# Nanobody against a CHRD domain-containing protein

## The target and its site

The target is a CHRD domain-containing protein from Pseudomonadota, and the sequence shown may be one domain of it. The CHRD domain takes its name from chordin.

Target sequence: MNTAMLQRVTKGCAALALGLASMSASADVFTYTATLSGAIEEPPNASPGTGTVRVDFDTDNHLLTINTTFSGLLGPTTAAHIHCCTAVPETGTAGVATELPTFTGFPIGVTSGTYSHTFDTTLAATWNPSFVTSFGGGTIAGAEAAFLAGLDAGTAYLNLHTEFAPGGEIRGFLQPVPEPATFALLALGAPVVLLAARRRRGKQ

The site is mixed in character. Strands supply T78, A79, H81, H83, Y157 and H161. Loops add T93 to V96, L100 to T102, I108, N128, E163, P166 and G167, and a helix brings S130. A binder therefore meets threonines, histidines, several prolines and an acidic residue, E163.

Every structure and every outcome on this page is computed by a model; none has been measured in a laboratory.

## The starting interface

The binder is a nanobody, numbered sequentially along the chain shown rather than by an antibody scheme.

Starting binder sequence: QVQLQESGGGLVQPGGSLRLSCAASGTSDSVYAEGWYRQAPGKERELVASITEGDSTIYAESVEGRFTISRDNVKNTLYLQMNSLKPEDTAMYYCRDFYSESWGQGTQVTVSS

The predicted pose of the binder on its target:
Amino acid sequence: MNTAMLQRVTKGCAALALGLASMSASADVFTYTATLSGAIEEPPNASPGTGTVRVDFDTDNHLLTINTTFSGLLGPTTAAHIHCCTAVPETGTAGVATELPTFTGFPIGVTSGTYSHTFDTTLAATWNPSFVTSFGGGTIAGAEAAFLAGLDAGTAYLNLHTEFAPGGEIRGFLQPVPEPATFALLALGAPVVLLAARRRRGKQ
Amino acid sequence: QVQLQESGGGLVQPGGSLRLSCAASGTSDSVYAEGWYRQAPGKERELVASITEGDSTIYAESVEGRFTISRDNVKNTLYLQMNSLKPEDTAMYYCRDFYSESWGQGTQVTVSS
Repeated sequence: MNTAMLQRVTKGCAALALGLASMSASADVFTYTATLSGAIEEPPNASPGTGTVRVDFDTDNHLLTINTTFSGLLGPTTAAHIHCCTAVPETGTAGVATELPTFTGFPIGVTSGTYSHTFDTTLAATWNPSFVTSFGGGTIAGAEAAFLAGLDAGTAYLNLHTEFAPGGEIRGFLQPVPEPATFALLALGAPVVLLAARRRRGKQ
Repeated sequence: QVQLQESGGGLVQPGGSLRLSCAASGTSDSVYAEGWYRQAPGKERELVASITEGDSTIYAESVEGRFTISRDNVKNTLYLQMNSLKPEDTAMYYCRDFYSESWGQGTQVTVSS
């Protein structure tokens, strides 16, 4: 929050203004979500399988957390990855960005399940070496930056491979969600405006 | 960069045979041509056959017993032997790389009576 915004609030909010200045620390975690379906696979398929995925990327601490729930698959799982980065948002295909041969600990041989795991993005093992080279400029830091850019651009997707569809049974392109701090700032602004409006009405 | 080159398509009479090849090239450990897919005019692309890294094979029900997928891991070349061809096998045939999810340009197979 900048000094001009703090000065728009009356002098009676000096303590709040100091607190808001402290809240201007760098963003900690970027969150992305997707719904998984066969309809957006390439090729599209009629699998009744569905899933949800949440990705939290803490770029300050180099932690990538993946939470996935899926059910109704026609075939047992064989692998799961995040792919990045397609040439066009929300379409096409890209190579695996993440760990080969599959996410560590991802449930294999099942038609439904849940997965929760946190990767250390400073480790070479977190990334496909080809992603580091092709998108990361040959460095892990470059891979982290490219992956974040792909998530922000909607060019990264989670793909779930099965015996029914070895190329992918269900997938979803990850979409950014608003940061909680943005909602907090909007919530603070609304009460101030309402209070000012009430004072004007009350003095008539 | 993964490049896939399909070959071996052509015109054949019903009951005939064709052998498709897919030569895959690219950077080192991310190249694995895993499957053959086909697309007939006005239809969605569909899986024909796949071979996993564990050497398990998967076939579409419509081709089981007639088609055989195989892979030369040294040359990174994927093959599809197609026997007892039927008019409904007419399509553009594509190979796909597992890790890059790249497609080739395709090779046309036409089975006409």

CDR3 does most of the work. The binder's F98 lies against the target's H81 and H161, and Y99 covers V96 and L100 while its backbone pairs with V96. The binder's E101 hydrogen-bonds to the target's H83, Y157 and N159. In CDR2, S50 and I58 touch the target's P166, and I58 also meets E163. In CDR1, S30 hydrogen-bonds to the target's S130.

## The CDR3 tip

Trial 1. The way I see it, Y99P/E101Q is a predicted loss for binding. The binder's P99 keeps the backbone pairing with the target's V96 but no longer covers V96 and L100. Q101 gives up the hydrogen bonds to H83, Y157 and N159, and gains one to the backbone of G167. Losing an aromatic ring and a negative charge together is a plausible cause, but the trial cannot separate them. The starting design stays the running best.

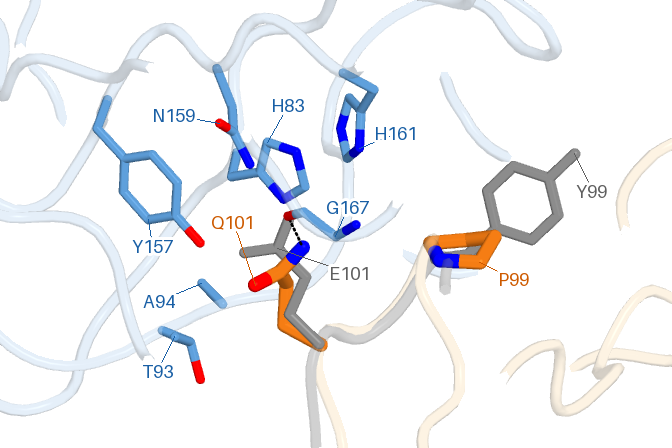
Close-up of Y99P/E101Q, with the old side chains gray, the new ones orange and target residues including H83, T93, Y157 and G167 blue. Only one of the repeated predictions is pictured each time, with dashes for its possible hydrogen bonds; the text counts only contacts that most of the models share.

## CDR2 and its neighbours

Trial 2. According to the prediction, the S56K/S100Q variant binds the target better than the running best. In CDR2, S56 has no steady contact, whereas K56 forms a salt bridge with the target's E163, a natural match of opposite charges. In CDR3, Q100 swaps a backbone pairing with G95 for a side-chain hydrogen bond to N128. The whole pose shifts: the binder's Y32 now reaches the target's L100 and P101, while S30 lets go of S130. The two mutations are not separated, and both are carried forward.

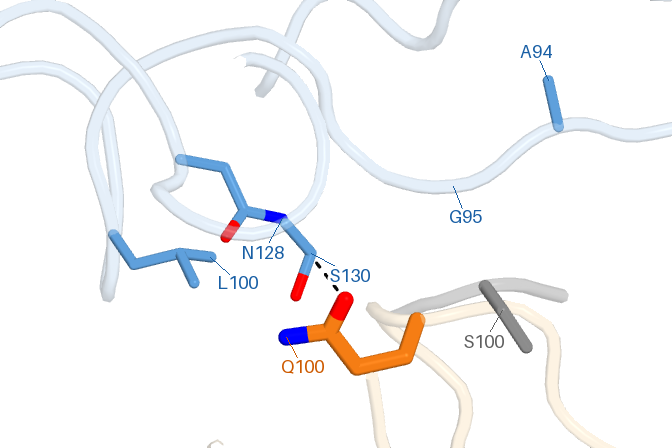
Close-up of S100Q, with the target's A94, G95, L100, N128 and S130.

Trial 3. Predicted affinity of the binder for the target following E34M/G54L, with the running best as reference, increases. The binder's position 34, in CDR1, has no steady contact before or after. In CDR2, L54 just grazes the target's I108, where G54 touched nothing. Nearby, T52 and E53 settle against T78, and E53 also hydrogen-bonds to it; Y99 loses H161. A nonpolar side chain suits isoleucine, but so light a contact explains the gain only in part. Both mutations join the running best.

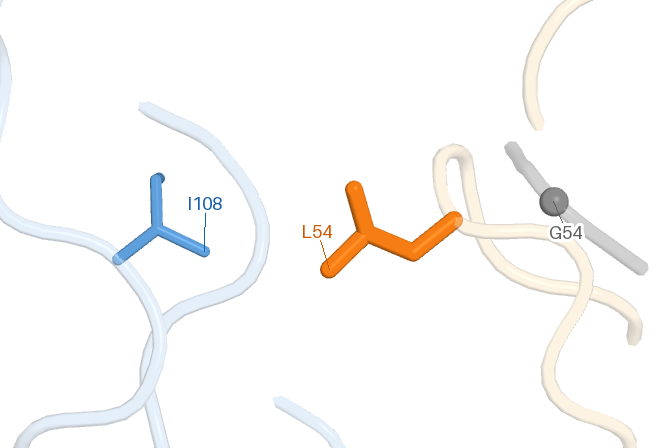
Close-up of G54L, with the old binder laid onto the new pose and the target's I108 drawn.

Trial 4. The T27P/S50K/F98I variant's affinity probably sinks far below the running best. Beforehand, the binder's T27 brushes the target's S130, S50 rests on P166, and F98 covers P166 and G167. With the mutations in place, the model no longer settles on a reliable placement, so there are no new contacts to read. Isoleucine's lack of an aromatic ring may matter beside P166, but three changes arrive together. None is kept.

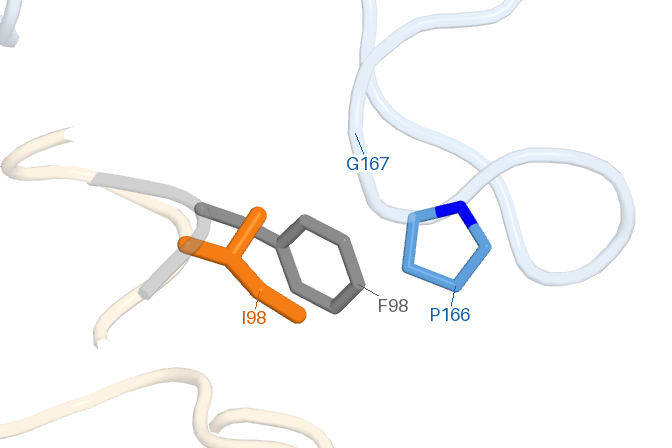
Close-up of F98I, with the target's P166 and G167.

## CDR1 and CDR3 around the loops

Trial 5. The way I see it, Y32R/F98Y is a non-event for predicted binding. The binder's R32 loses the contacts Y32 made with the target's L100 and P101, and Y99 comes away from H81 and V96. Y98, however, still covers P166 and G167, probably because tyrosine keeps the aromatic ring of phenylalanine. L54 also gains a firmer hold on I108. The running best is unchanged.

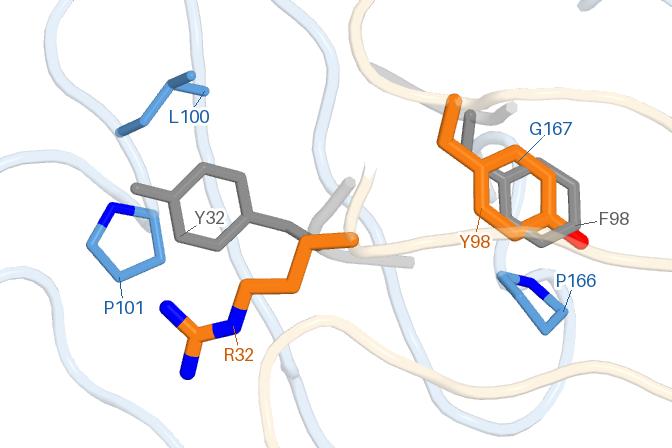
Close-up of Y32R/F98Y, with the target's L100, P101, P166 and G167.

Trial 6. According to the prediction, the I58T/E101H variant binds the target worse than the running best. The binder's I58 leans on the target's E163; the smaller T58 does not reach it steadily. In CDR3, E101 lies along T93, A94 and G95, while H101 keeps only T93 and adds a hydrogen bond to Y157. L47 and S50 also leave P166. The shorter side chain at 58 may contribute, though the change at 101 is just as open to blame. Neither mutation is kept.

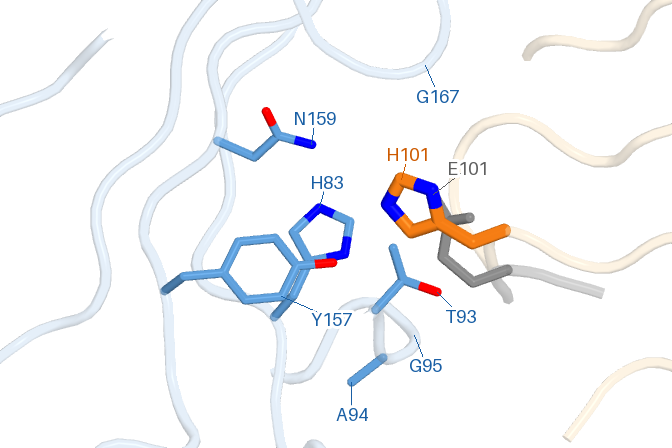
Close-up of E101H, with target residues including H83, T93, A94, G95 and Y157.

## Across CDR2 and CDR3

Trial 7. Predicted affinity of the binder for the target following T52S/I58L, with the running best as reference, decreases sharply. The binder's S52 no longer touches the target's T78, and L58 only skims E163, F164 and P166. E53 drops its hydrogen bond to T78, and Y99 loses P101, though Q100 gains a hydrogen bond to N128. Both replacements are chemically mild, and the contacts do not fully explain so large a drop. The running best stands.

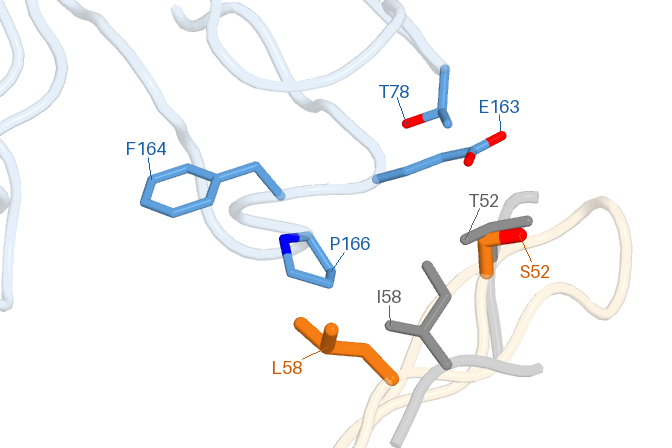
Close-up of T52S/I58L, with the target's T78, E163, F164 and P166.

Trial 8. The T27K/D29R/R96L variant's affinity probably sinks far below the running best. In CDR1, K27 loses a faint touch on the target's S130, and position 29 is out of steady contact throughout. In CDR3, R96 skirts E42, P43 and G167, and L96 reaches none of them. Y99 loses its hydrogen bond to the backbone of P101. Leucine cannot offer a positive charge to E42, but the lost contacts are too slight to account for the result. All three mutations are dropped.

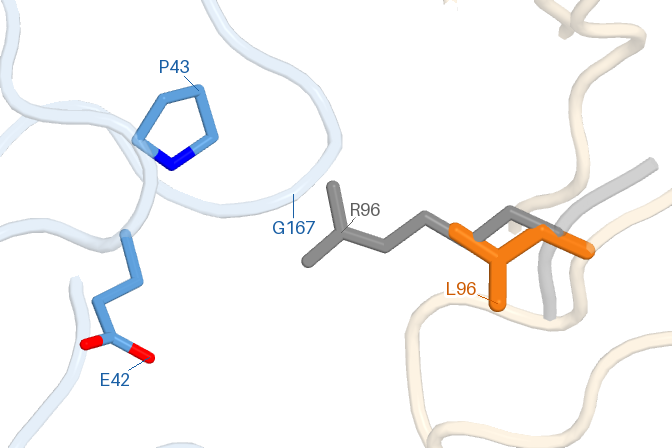
Close-up of R96L, with the target's E42, P43 and G167.

Trial 9. The way I see it, T52S/Y99H/E101Q is a large predicted loss for binding. The binder's Y99 touches the target's H81, V96, L100 and P101, with hydrogen bonds to H81 and the backbone of P101. H99 keeps V96 and L100 but gives up the rest, perhaps because histidine is smaller than tyrosine. Q101 gains a hydrogen bond to the backbone of G167, and S52 loses T78. The shares of the three mutations remain unknown, and the running best is retained.

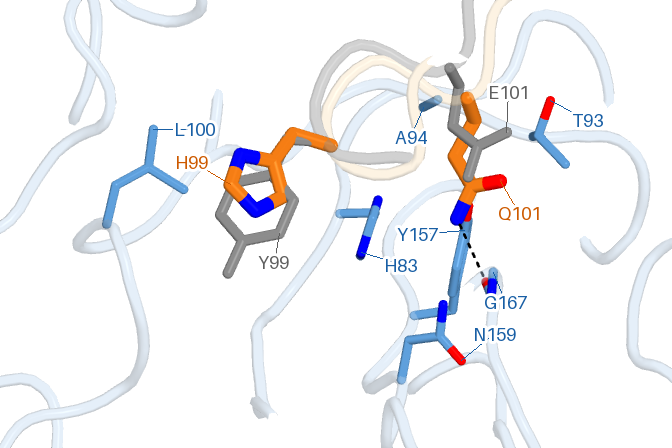
Close-up of Y99H/E101Q, with target residues including H83, T93, A94, L100 and G167.

Trial 10. According to the prediction, the Y32L/I58Y variant binds the target worse than the running best. The binder's L32 holds the target's L100 but loses P101, and Y58 only brushes E163. E53 comes off T78 entirely, and Y99 loses its hydrogen bond to the backbone of P101. The lost P101 contact at position 32 is a weak explanation, since R32 gave up more in trial 5 without a predicted drop. The running best does not change.

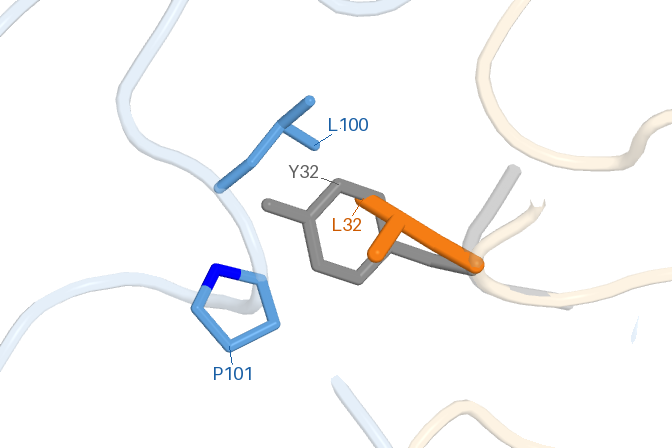
Close-up of Y32L, with the target's L100 and P101.

## Positions 53 and 58, with CDR1 alongside

Trial 11. Predicted affinity of the binder for the target following V31L/E53Y/I58N, with the running best as reference, increases. In CDR2, E53 sits on the target's T78 and A79 and hydrogen-bonds to T78; Y53 turns to P101 instead. N58 gains a hydrogen bond to the backbone of E163, although K56 loses its salt bridge there. Position 31 stays out of contact, while T27 picks up S130 and T133. An aromatic side chain beside a proline is a favorable pairing and may help, but no mutation is isolated. All three are carried forward.

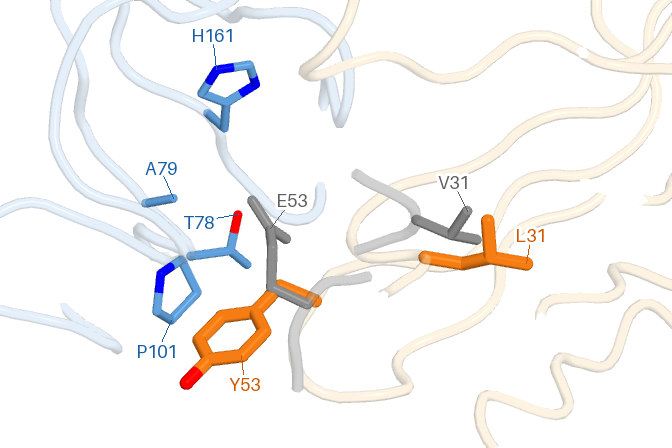
Close-up of V31L/E53Y, with the target's T78, A79, P101 and H161.

Trial 12. The Y32M/T52S variant's affinity probably stays level with the running best. The binder's M32 keeps both the target's L100 and P101, as a long nonpolar side chain plausibly can. S52 loses T78, and so does L54, while T27 lets go of S130 and T133. In return, K56 recovers its salt bridge with E163 and L47 meets P166. The running best stays as it is.

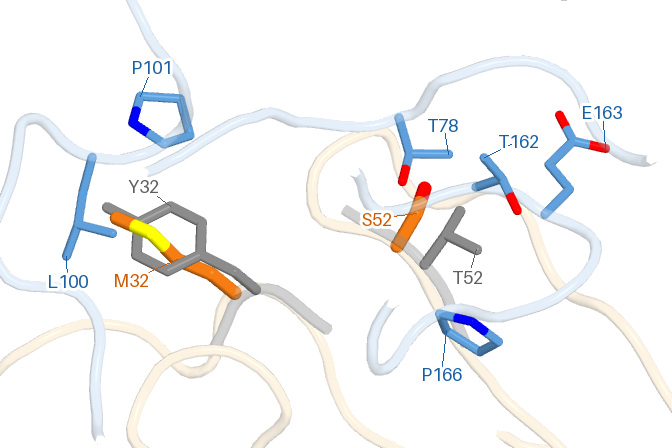
Close-up of Y32M/T52S, with target residues including T78, L100, P101 and E163.

## The middle of the binding surface

Trial 13. The way I see it, R96K/F98G is a predicted loss for binding. The binder's F98 covers the target's P166 and G167; G98 merely brushes H83, H161 and G167. K96 loses a marginal touch on E42, and Q100 loses its hydrogen bond to N128. Y53 and Y99 gain hydrogen bonds to the backbones of T78 and P101. Glycine has no side chain to cover P166, which is the likelier cost, though R96K is not ruled out. Neither mutation is adopted.

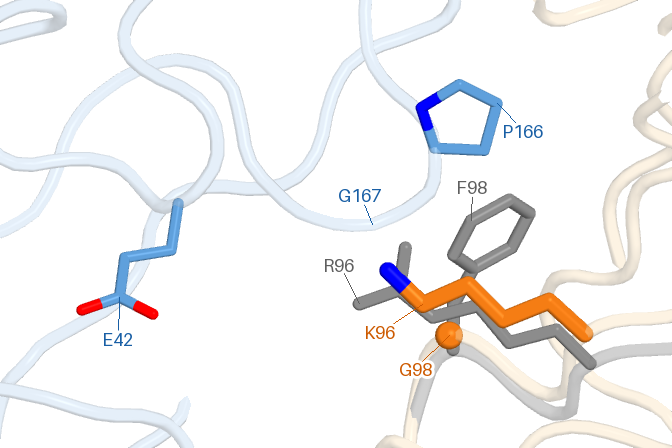
Close-up of R96K/F98G, with the target's E42, P166 and G167.

Trial 14. According to the prediction, the S28Y/A33W/E101F variant binds the target far worse than the running best. The binder's W33 gains the target's T78, H161 and P166, and K56 regains its salt bridge with E163. Against that, T52 and L54 leave T78, N58 loses the backbone of E163, and F101 gives up A94, G95 and the hydrogen bond to T93. The much larger W33 may be displacing its neighbours, but that is only an inference. The running best holds.

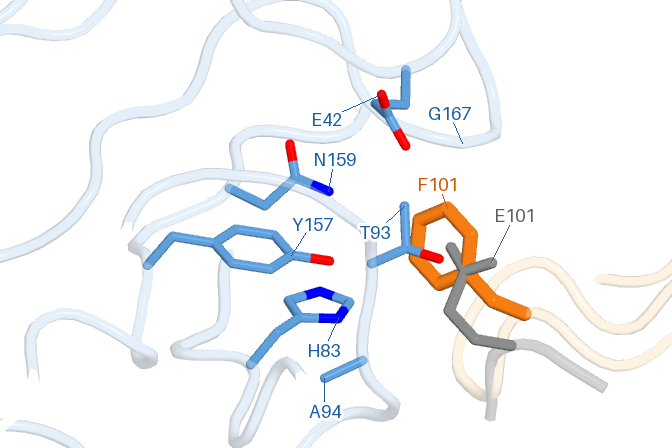
Close-up of E101F, with target residues including E42, H83, T93, A94 and G167.

## The T78, P101 and E163 contacts

Trial 15. Predicted affinity of the binder for the target following T52N/K56Y, with the running best as reference, decreases sharply. Before the change, the binder's T52 rests on the target's T78 and K56 on E163. Afterwards the model finds no dependable placement, so the new contacts cannot be read. Tyrosine brings no positive charge to E163, which may be part of the cost; the share of T52N is unknown. Both are discarded.

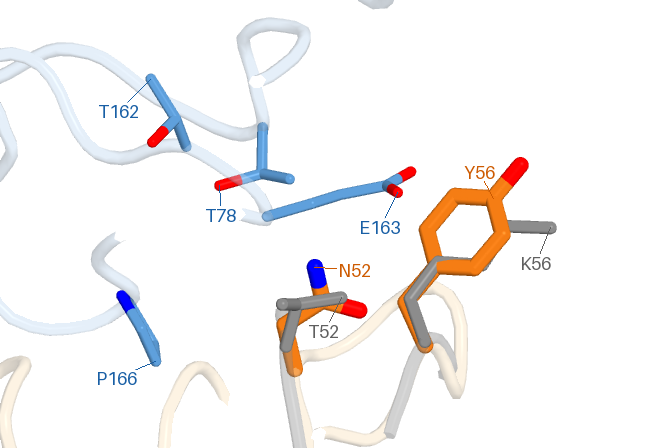
Close-up of T52N/K56Y, laid onto the earlier design's pose, with the target's T78, T162, E163 and P166.

Trial 16. The Y53R/L54I variant's affinity probably sinks far below the running best. The binder's Y53 lies against the target's P101 and L54 against T78, and again the model cannot place the variant with confidence. Arginine replaces an aromatic ring with a charge, which plausibly suits P101 less well. The leucine-to-isoleucine change is small, but its effect is not isolated. The running best remains.

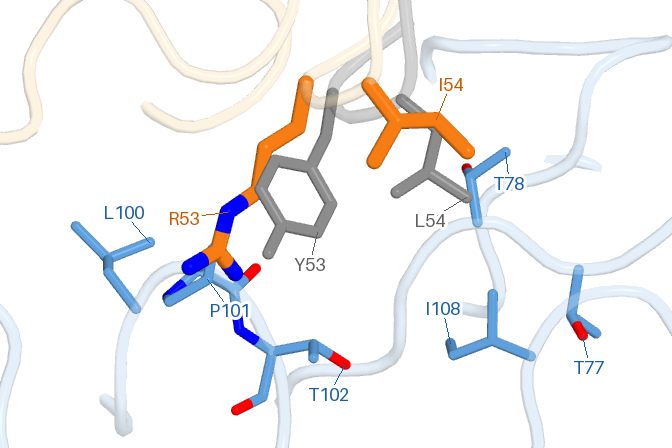
Close-up of Y53R/L54I, laid onto the earlier design's pose, with target residues including T78, L100, P101 and I108.

Trial 17. The way I see it, S30G/Y53W is a predicted gain for binding. The binder's W53 stays on the target's P101 and adds a side-chain hydrogen bond to the backbone of T78. The salt bridge between K56 and E163 returns, while T27, L54 and N58 each lose a contact. Position 30 touches nothing steadily before or after. Tryptophan's large aromatic surface probably suits this spot, though S30G comes with it. Both mutations enter the running best.

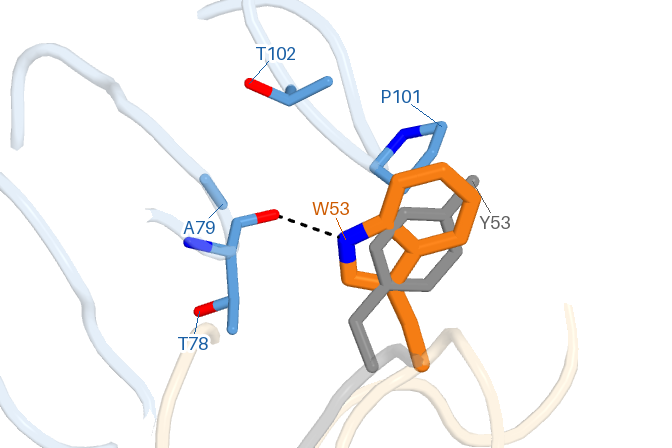
Close-up of Y53W, with the target's T78, A79, P101 and T102.

Trial 18. According to the prediction, the Y32E/K56R/R96N variant binds the target far worse than the running best. Beforehand, the binder's Y32 touches the target's L100 and P101, K56 pairs with E163, and R96 barely meets G167. The variant has no trustworthy placement. R56 keeps the positive charge, so charge loss at 56 cannot be the reason, and the contacts do not say which mutation does the damage. The running best is kept.

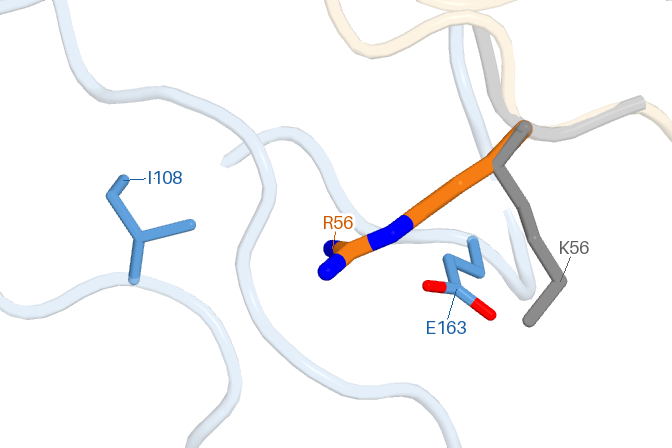
Close-up of K56R, laid onto the earlier design's pose, with the target's I108 and E163.

## The final design

The overall best is the variant from trial 17, predicted to bind far better than the starting design. It carries S30G, V31L, E34M, E53W, G54L, S56K, I58N and S100Q.

Final binder sequence: QVQLQESGGGLVQPGGSLRLSCAASGTSDGLYAMGWYRQAPGKERELVASITWLDKTNYAESVEGRFTISRDNVKNTLYLQMNSLKPEDTAMYYCRDFYQESWGQGTQVTVSS

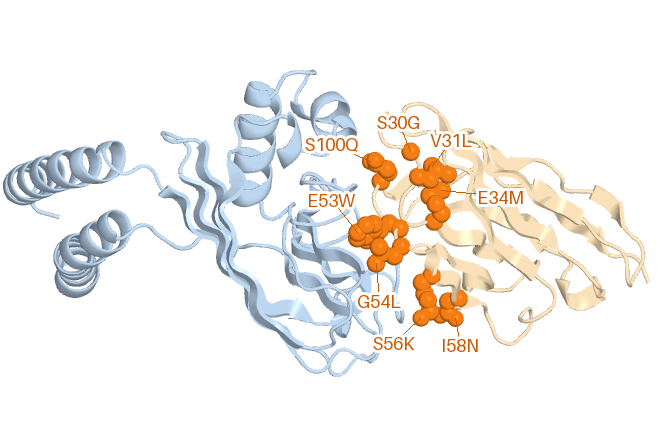
The whole final complex, with the target pale blue, the binder pale orange and the side chains that differ from the start as orange spheres.

## What this target wants from a binder

The predictions favor a large aromatic side chain at position 53, facing the target's P101 and T78. Tyrosine and then tryptophan arrive in improved variants, and arginine in a much weaker one. At 56 they favor lysine, opposite the acidic E163; tyrosine and arginine both appear in poor variants, so positive charge alone may not be enough.

In CDR3, an aromatic ring at 98 suits P166 and G167: tyrosine holds level, while isoleucine and glycine come with losses. Y99 is best left alone, given its broad contact with A79, H81, V96, L100 and H161. E101 is also best kept, since glutamine, histidine and phenylalanine all accompany losses. Glutamine at 100 can reach N128.

Some positions are more forgiving. Position 32 accepts arginine or methionine in level variants, and serine at 52 is tolerated in one setting but not clearly in others. At 58, asparagine is the only replacement found in an improved variant.

The things to avoid are stripping the aromatic rings from CDR3 and replacing E101. Nearly all these mutations were tried in company, so each lesson is a predicted tendency, not a proven rule.